# A Nanobody Against Phosphoribosyl-ATP Pyrophosphatase, Side Chain by Side Chain

Let's begin with a lysine, a positive charge beside a cluster of acidic side chains. It belongs to our target, bacterial phosphoribosyl-ATP pyrophosphatase, and lies in a site made of helices and a short loop.

Here is the target: MDIIKELYSVILDRQKNPEEGSYTNYLLGKGTEKICKKVGEEAVETAIAAAKGNKSEVIAEIADLEYHVLVLMADMGITLDDVEKELRSRR

And here is our starting nanobody: QLQLVESGGGLVQAGGSLRLSCTASGSLSDAGWFRQGPGKEREFVAYISWSGRDTYYADSVKGRFTISRDNAKNTLYLQMNSLKSEDTAVYYCAASIGLFPDSFGVWGKGTRVTVSS

This is the structural model for those sequences.
């Protein structure tokens, strides 16, 4: 099982079973606008890290970006399968 | 095994300030502070991401408490200002050990804070 599927499953579980202090629940509670801001911020941080030539920082920012994209997907009801179908359709 | 040790607790008068520290035996990922008041369930206080860029707070402490971190020292801080008697609790620091940023699986033993009126 790949790590992205596992992370998304954890995000979905948090969505269904909210916990006090959960950052994921904080984001989901704030809603789409806040989540979109975070996606944009992490994308910019990724680009800044790349412009500096700092590979380890880029890896960390990509992981943060992927997490926030998955939270956006959970917020909007978009599945990993939806994204996979889109990519496969481009072959 | 990651170990967390809190310090800085004590007795303080209402309206006063106190700074808590949490020193980790190794690198911290996402981290936070929780507290447990007399006869109450443990409750969330503050969260900070691994990079320090993202923070959020329980409504009851927003504007009065500030979480911060020093990754070079593997240390987490909680600055508590404008303390109230209802802030009396044992304060715990916690760190994530899972994929999930707020999957807190490592806990300190706590430090007692008593706010007198």
């Amino acid at each position: 099982m790949d790590i992205i599927k596992e992370l998304y499953s954890v995000i979905l579980d948090r969505q269904k079973n909210p916990e006090e202090g959960s950052y994921t629940n904080y984001l989901l509670g704030k809603g789409t606008e806040k989540i979109c801001k975070k996606v944009g911020e992490e994308a910019v941080e990724t680009a800044i890290a790349a412009a500096k030539g700092n590979k380890s920082e880029v890896i960390a920012e990509i992981a943060d970006l992927e997490y926030h994209v998955l939270v956006l997907m959970a917020d909007m009801g978009i599945t990993l399968d939806d994204v996979e179908k889109e990519l496969r359709s481009r072959r | 095994q990651l170990q967390l040790v809190e310090s800085g607790g004590g007795l303080v008068q209402a309206g006063g300030s106190l700074r808590l520290s949490c020193t980790a035996s190794g690198s911290l990922s996402d981290a936070g502070w929780f507290r447990q008041g007399p006869g109450k369930e443990r409750e969330f206080v503050a969260y900070i991401s691994w990079s320090g860029r993202d923070t959020y707070y329980a409504d009851s402490v927003k504007g009065r408490f500030t979480i911060s971190r020093d990754n070079a020292k593997n240390t987490l801080y909680l600055q508590m200002n404008s303390l109230k008697s209802e802030d009396t609790a044992v304060y715990y620091c916690a760190a994530s050990i899972g994929l999930f940023p707020d999957s807190f699986g490592v806990w300190g033993k706590g430090t007692r804070v008593t706010v007198s009126s």

Numbering runs sequentially along each chain, without an antibody scheme. Every structure and every shift in binding we discuss is computed, and none has been checked by experiment.

## 1. Phe100Asn

Phe100, in the nanobody's CDR3 loop, rests against target Val10. Replacing it with asparagine is predicted to leave binding essentially unchanged, so the starting design remains the current lead. Asparagine still reaches Val10, suggesting that the ring adds little.

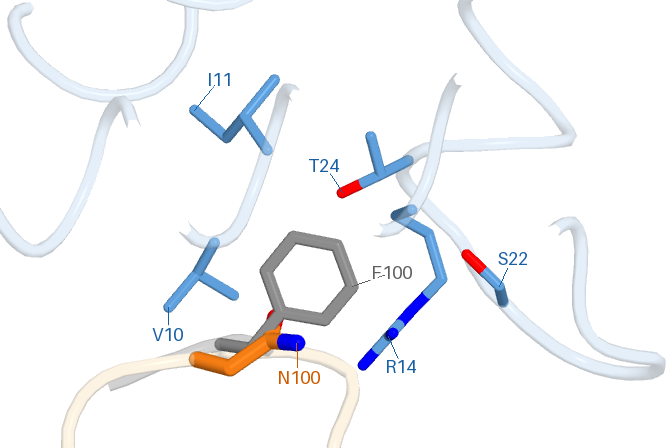
Phe100Asn near target Val10 and Arg14, with the old side chain gray, the new one orange and target residues blue. Here and below, any dashes link polar atoms that lie close in one sampled model; the text follows the consensus of the predictions, so the two can differ.

## 2. Asp54Lys

Asp54, in CDR2, touches target Tyr23 and forms a salt bridge with our opening lysine, Lys38. Reversing its charge is predicted to impair binding severely. No reliable pose emerges, though repulsion from Lys38 is a plausible cause.

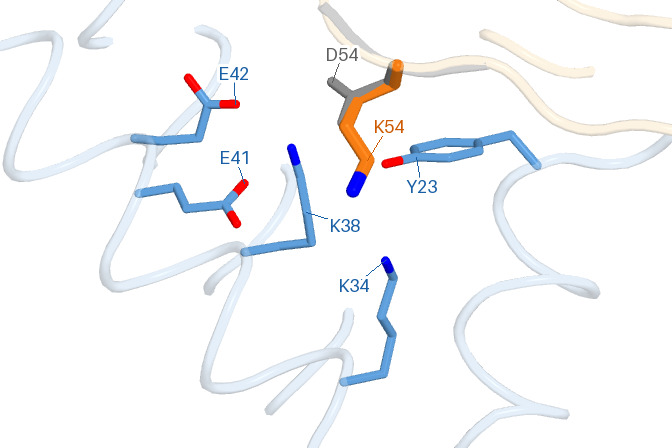
Asp54Lys overlaid on the earlier pose, with target Tyr23, Lys38 and Glu42.

## 3. Tyr47Glu

At the edge of CDR2, Tyr47 lies against target Tyr23. Glutamate here is predicted to impair binding greatly. The complex cannot be placed with confidence; a charged group probably substitutes poorly for ring packing.

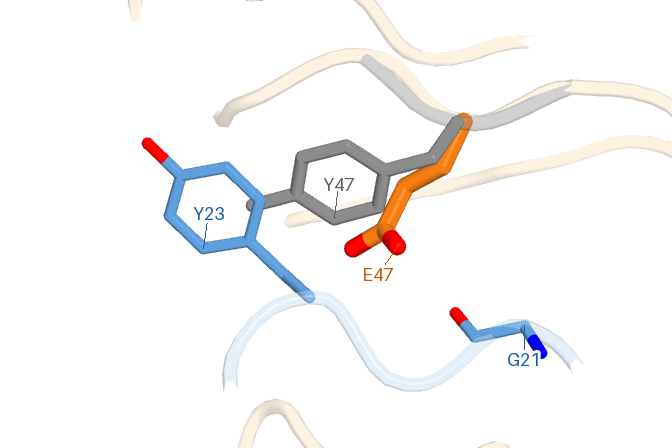
Tyr47Glu overlaid on the earlier pose, with target Gly21 and Tyr23.

## 4. Tyr56Ile + Phe100Tyr

Tyr56, just past CDR2, hydrogen-bonds to the target backbone from Gly21 to Tyr23 and touches Tyr26, while Phe100 meets target Val10. Together, these mutations are predicted to improve binding, and the variant becomes the current lead.

Ile56 gives up the hydrogen bonds but stays against target Tyr23 and Tyr26. Tyr100 keeps Val10, reaches Leu7 and hydrogen-bonds to Glu6. Either mutation could supply the gain.

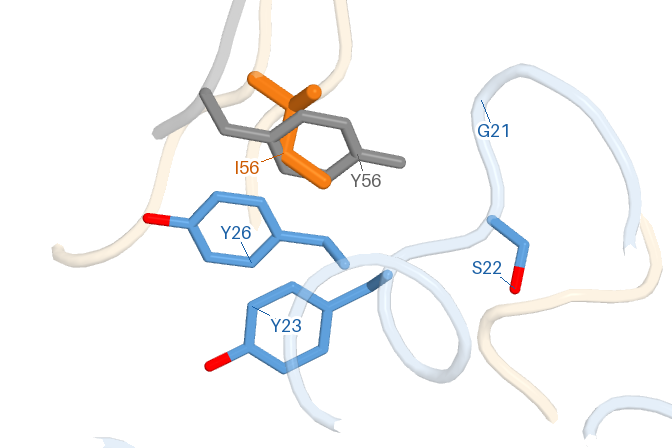
Tyr56Ile with target Gly21, Ser22, Tyr23 and Tyr26.

## 5. Arg53Lys

Arg53, in CDR2, forms salt bridges with target Glu42, Glu45, Glu61 and Asp64. Lysine is predicted to impair binding. Only the Glu42 bridge survives, probably because a single amine cannot span the cluster as arginine's broad guanidinium group does.

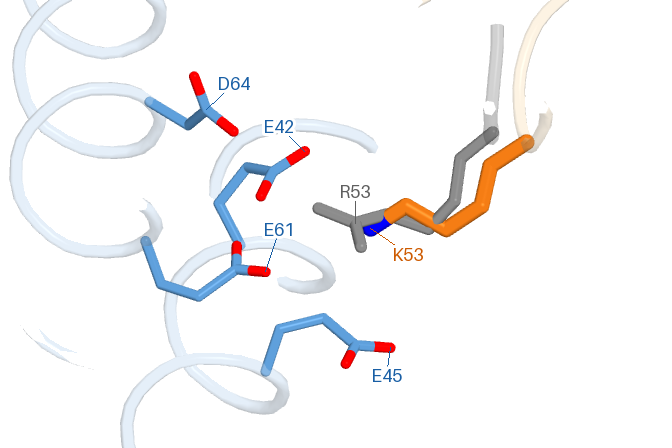
Arg53Lys with target Glu42, Glu45, Glu61 and Asp64.

## 6. Asp54Trp

We return to Asp54, still paired with target Lys38 beside Tyr23. With tryptophan, the prediction is sharply impaired binding. There is no dependable pose, but lost charge and added bulk may both contribute.

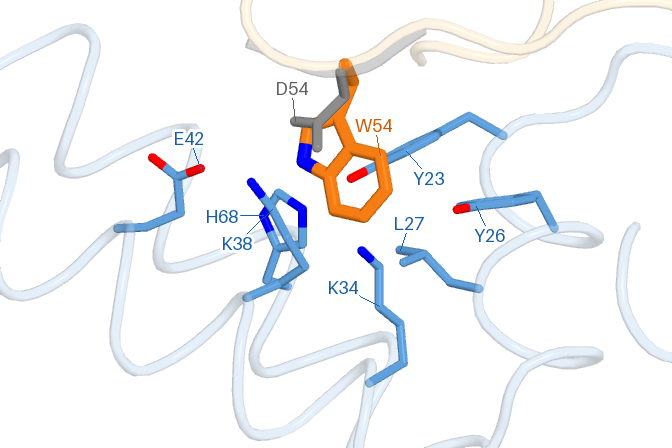
Asp54Trp overlaid on the earlier pose, with target Tyr23, Tyr26 and Lys38.

## 7. Asp102Ser

In CDR3, Asp102 makes a salt bridge with target Arg14 and hydrogen bonds with Ser22 and Thr24. Serine is predicted to improve binding, and we carry it forward.

Ser102 hydrogen-bonds to the target backbone at Gly21 and Tyr23, while nanobody Tyr100 takes up contacts with Arg14, Ser22 and Thr24. The smaller residue may fit the target loop better and leave its neighbor more room.

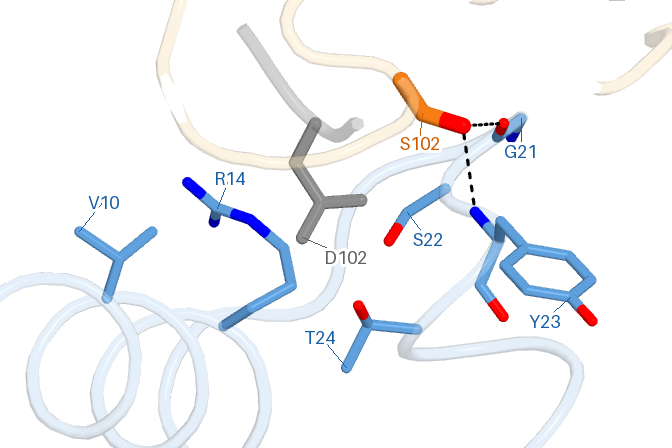
Asp102Ser with target Arg14 and Gly21 through Thr24.

## 8. Tyr100Leu

Tyr100 now lies against target Val10, Ile11 and Arg14, hydrogen-bonding to Ser22 and Thr24. Leucine is predicted to improve binding and joins the current lead. It loses the hydrogen bonds but retains Val10, Ile11 and Arg14, so its compact, branched shape may suit this helix face.

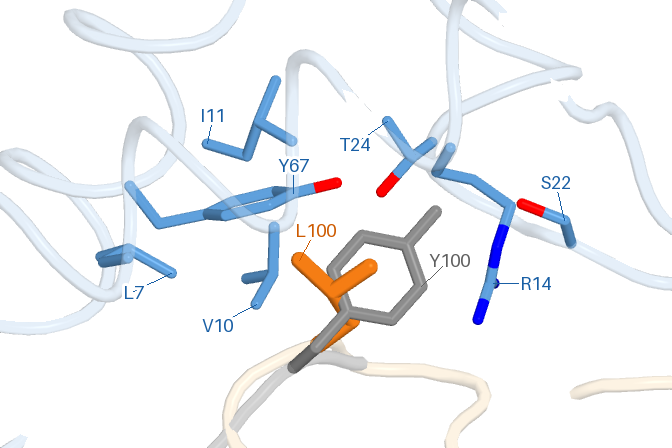
Tyr100Leu with target Val10, Ile11, Arg14, Ser22 and Thr24.

## 9. Tyr47Ile + Phe104His

Tyr47 contacts target Tyr23, whereas Phe104, in CDR3, has no consistent target partner. Mutating both is predicted to impair binding badly, and the pose becomes uncertain. Loss of the Tyr47 ring is a reasonable suspect, but we cannot separate the two effects.

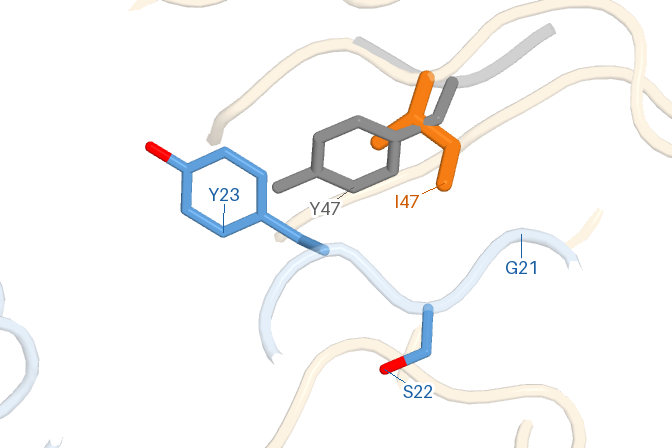
Tyr47Ile with target Gly21, Ser22 and Tyr23.

## 10. Asp54Glu

In the current lead, Asp54 hydrogen-bonds to target Tyr23 and pairs with Lys38. What does one extra methylene do? It is predicted to impair binding. Glutamate keeps the bridge and adds another to target Lys34, but loses the hydrogen bond. Geometry seems to matter alongside charge.

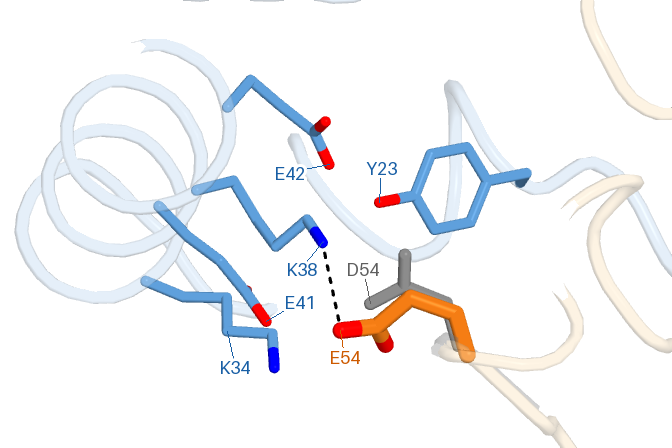
Asp54Glu with target Tyr23, Lys34 and Lys38.

## 11. Trp50Ser

Trp50, in CDR2, covers target Ala60, Glu61 and Asp64 and hydrogen-bonds to that aspartate. Shrinking it to serine is predicted to impair binding. Serine makes no lasting target contact, presumably because it is too short.

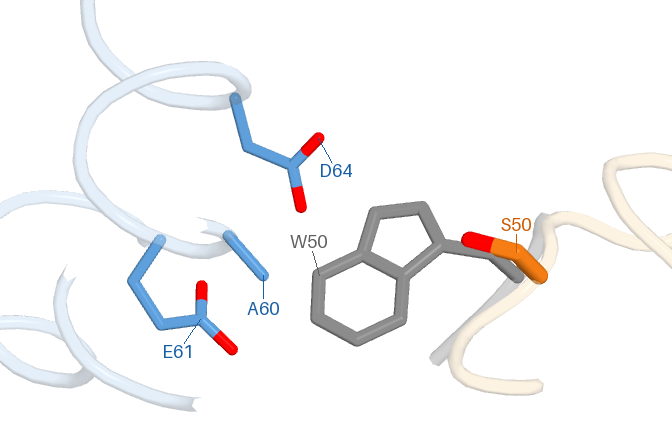
Trp50Ser with target Ala60, Glu61 and Asp64.

## 12. Tyr47Val

Now valine replaces Tyr47, the ring against target Tyr23. This is predicted to impair binding severely. Valine only grazes target Gly21, and nanobody Ser102 loses its contacts with Gly21 through Tyr23. The ring may therefore also steady the neighboring interface.

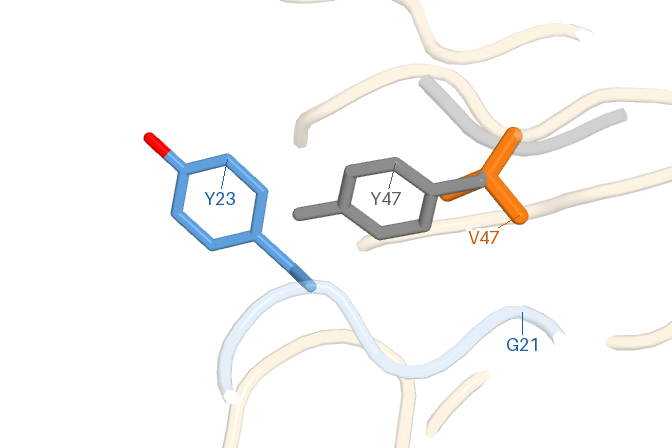
Tyr47Val with target Gly21 and Tyr23.

## 13. Trp50Val

Next, valine takes the place of Trp50 over target Ala60, Glu61 and Asp64. The mutation is predicted to impair binding. Like serine, valine holds no stable contact, suggesting that hydrophobicity cannot replace the indole's reach and hydrogen bond.

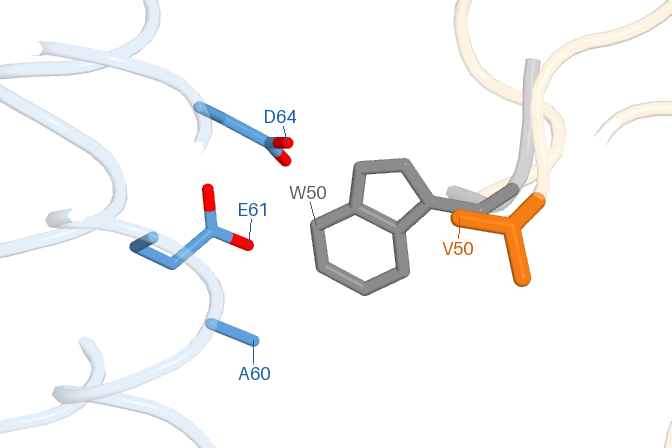
Trp50Val with target Ala60, Glu61 and Asp64.

## 14. Ile56Leu + Ser102Lys

Ile56 sits against target Tyr23 and Tyr26, and Ser102 bonds to the backbone of Gly21 and Tyr23. This pair of mutations is predicted to impair binding greatly, leaving no trustworthy pose. Lysine might crowd the target loop or repel Arg14, although leucine could share the blame.

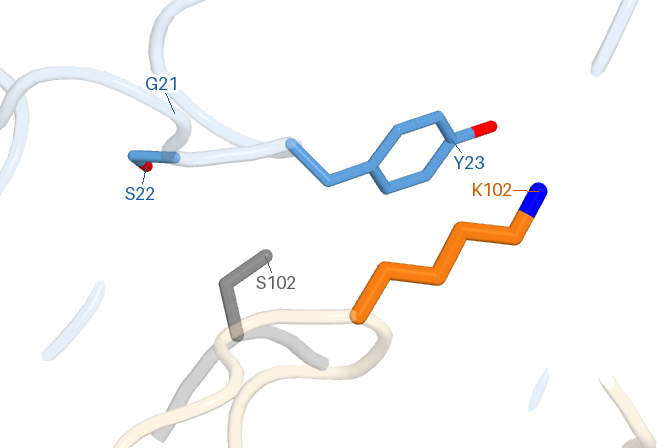
Ser102Lys with target Gly21, Ser22 and Tyr23.

## 15. Asp54Phe + Leu100Thr

Asp54 engages target Tyr23 and Lys38, while Leu100 covers Val10, Ile11 and Arg14. For the double mutation, we get a prediction of heavily impaired binding. The pose is unresolved. Losing the aspartate could be enough, judging from earlier variants, but threonine's share is unknown.

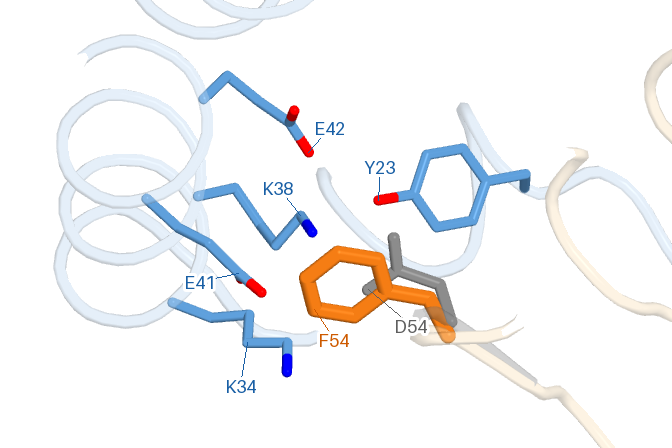
Asp54Phe overlaid on the earlier pose, with target Tyr23, Lys34 and Lys38.

## 16. Trp50Tyr + Leu99Thr

Trp50 meets target Ala60, Glu61 and Asp64, and Leu99, in CDR3, meets Ile3, Glu6 and Leu7. Changing both is predicted to impair binding drastically. Without a reliable pose, we can only suppose that two separate patches of packing suffer at once.

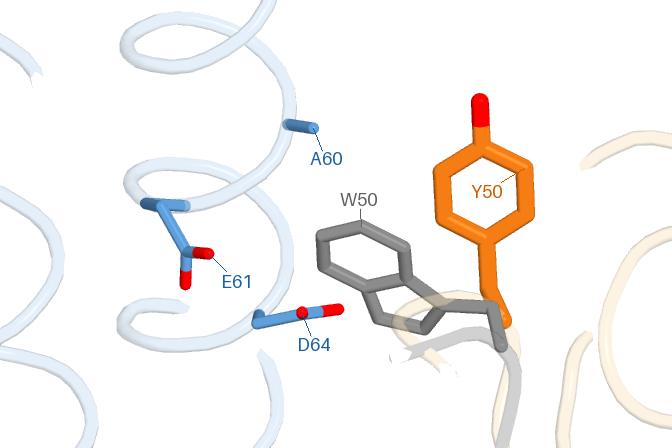
Trp50Tyr with target Ala60, Glu61 and Asp64.

## 17. Leu100Asn

Leu100 rests on target Val10, Ile11 and Arg14. Asparagine is predicted to impair binding, and it retains only Val10. Why was it neutral earlier? Probably because it then replaced a phenylalanine that also touched only Val10, whereas leucine has more to lose.

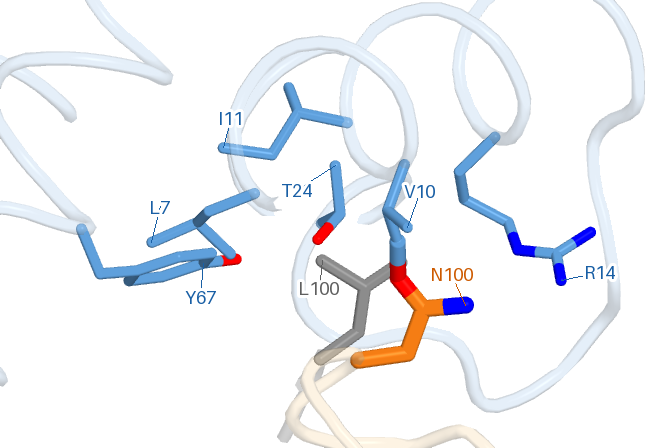
Leu100Asn with target Val10, Ile11 and Arg14.

## What this target asks of a binder

The best design overall is variant 8, which differs from the start by Tyr56Ile + Phe100Leu + Asp102Ser. It is predicted to bind far better than the start, with a confidently modelled interface.

Here is its sequence: QLQLVESGGGLVQAGGSLRLSCTASGSLSDAGWFRQGPGKEREFVAYISWSGRDTIYADSVKGRFTISRDNAKNTLYLQMNSLKSEDTAVYYCAASIGLLPSSFGVWGKGTRVTVSS

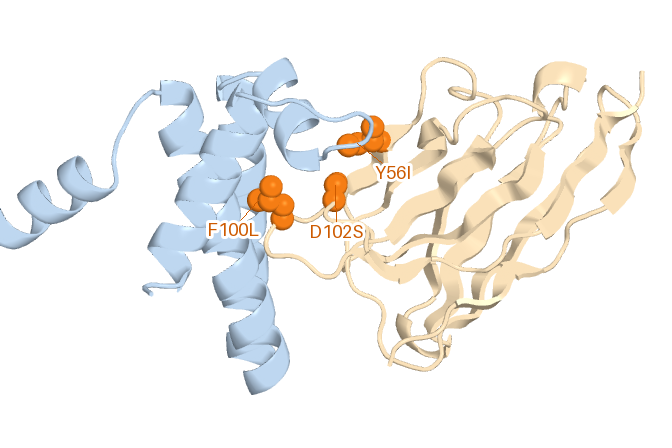
The final complex, with the target pale blue, the nanobody pale orange and side chains that differ from the start as orange spheres.

On the charged side of the site, the predictions favor nanobody Arg53 spanning the acidic cluster, a short, acidic Asp54 against target Lys38, and Trp50 reaching target Asp64. Around target Tyr23, they favor an aromatic Tyr47 and a small Ser102 that can bond to the backbone. Ile56 fits here too, though its own contribution is not isolated. Along the target's first helix, they favor leucine at position 100, with Leu99 providing nonpolar packing beside it.

They argue against removing the ring at nanobody position 47, putting small residues at 50, or placing positive or bulky residues at 54. Even charge-preserving swaps at 53 and 54 carry a predicted cost, so match the shape and reach of each side chain as well as its charge.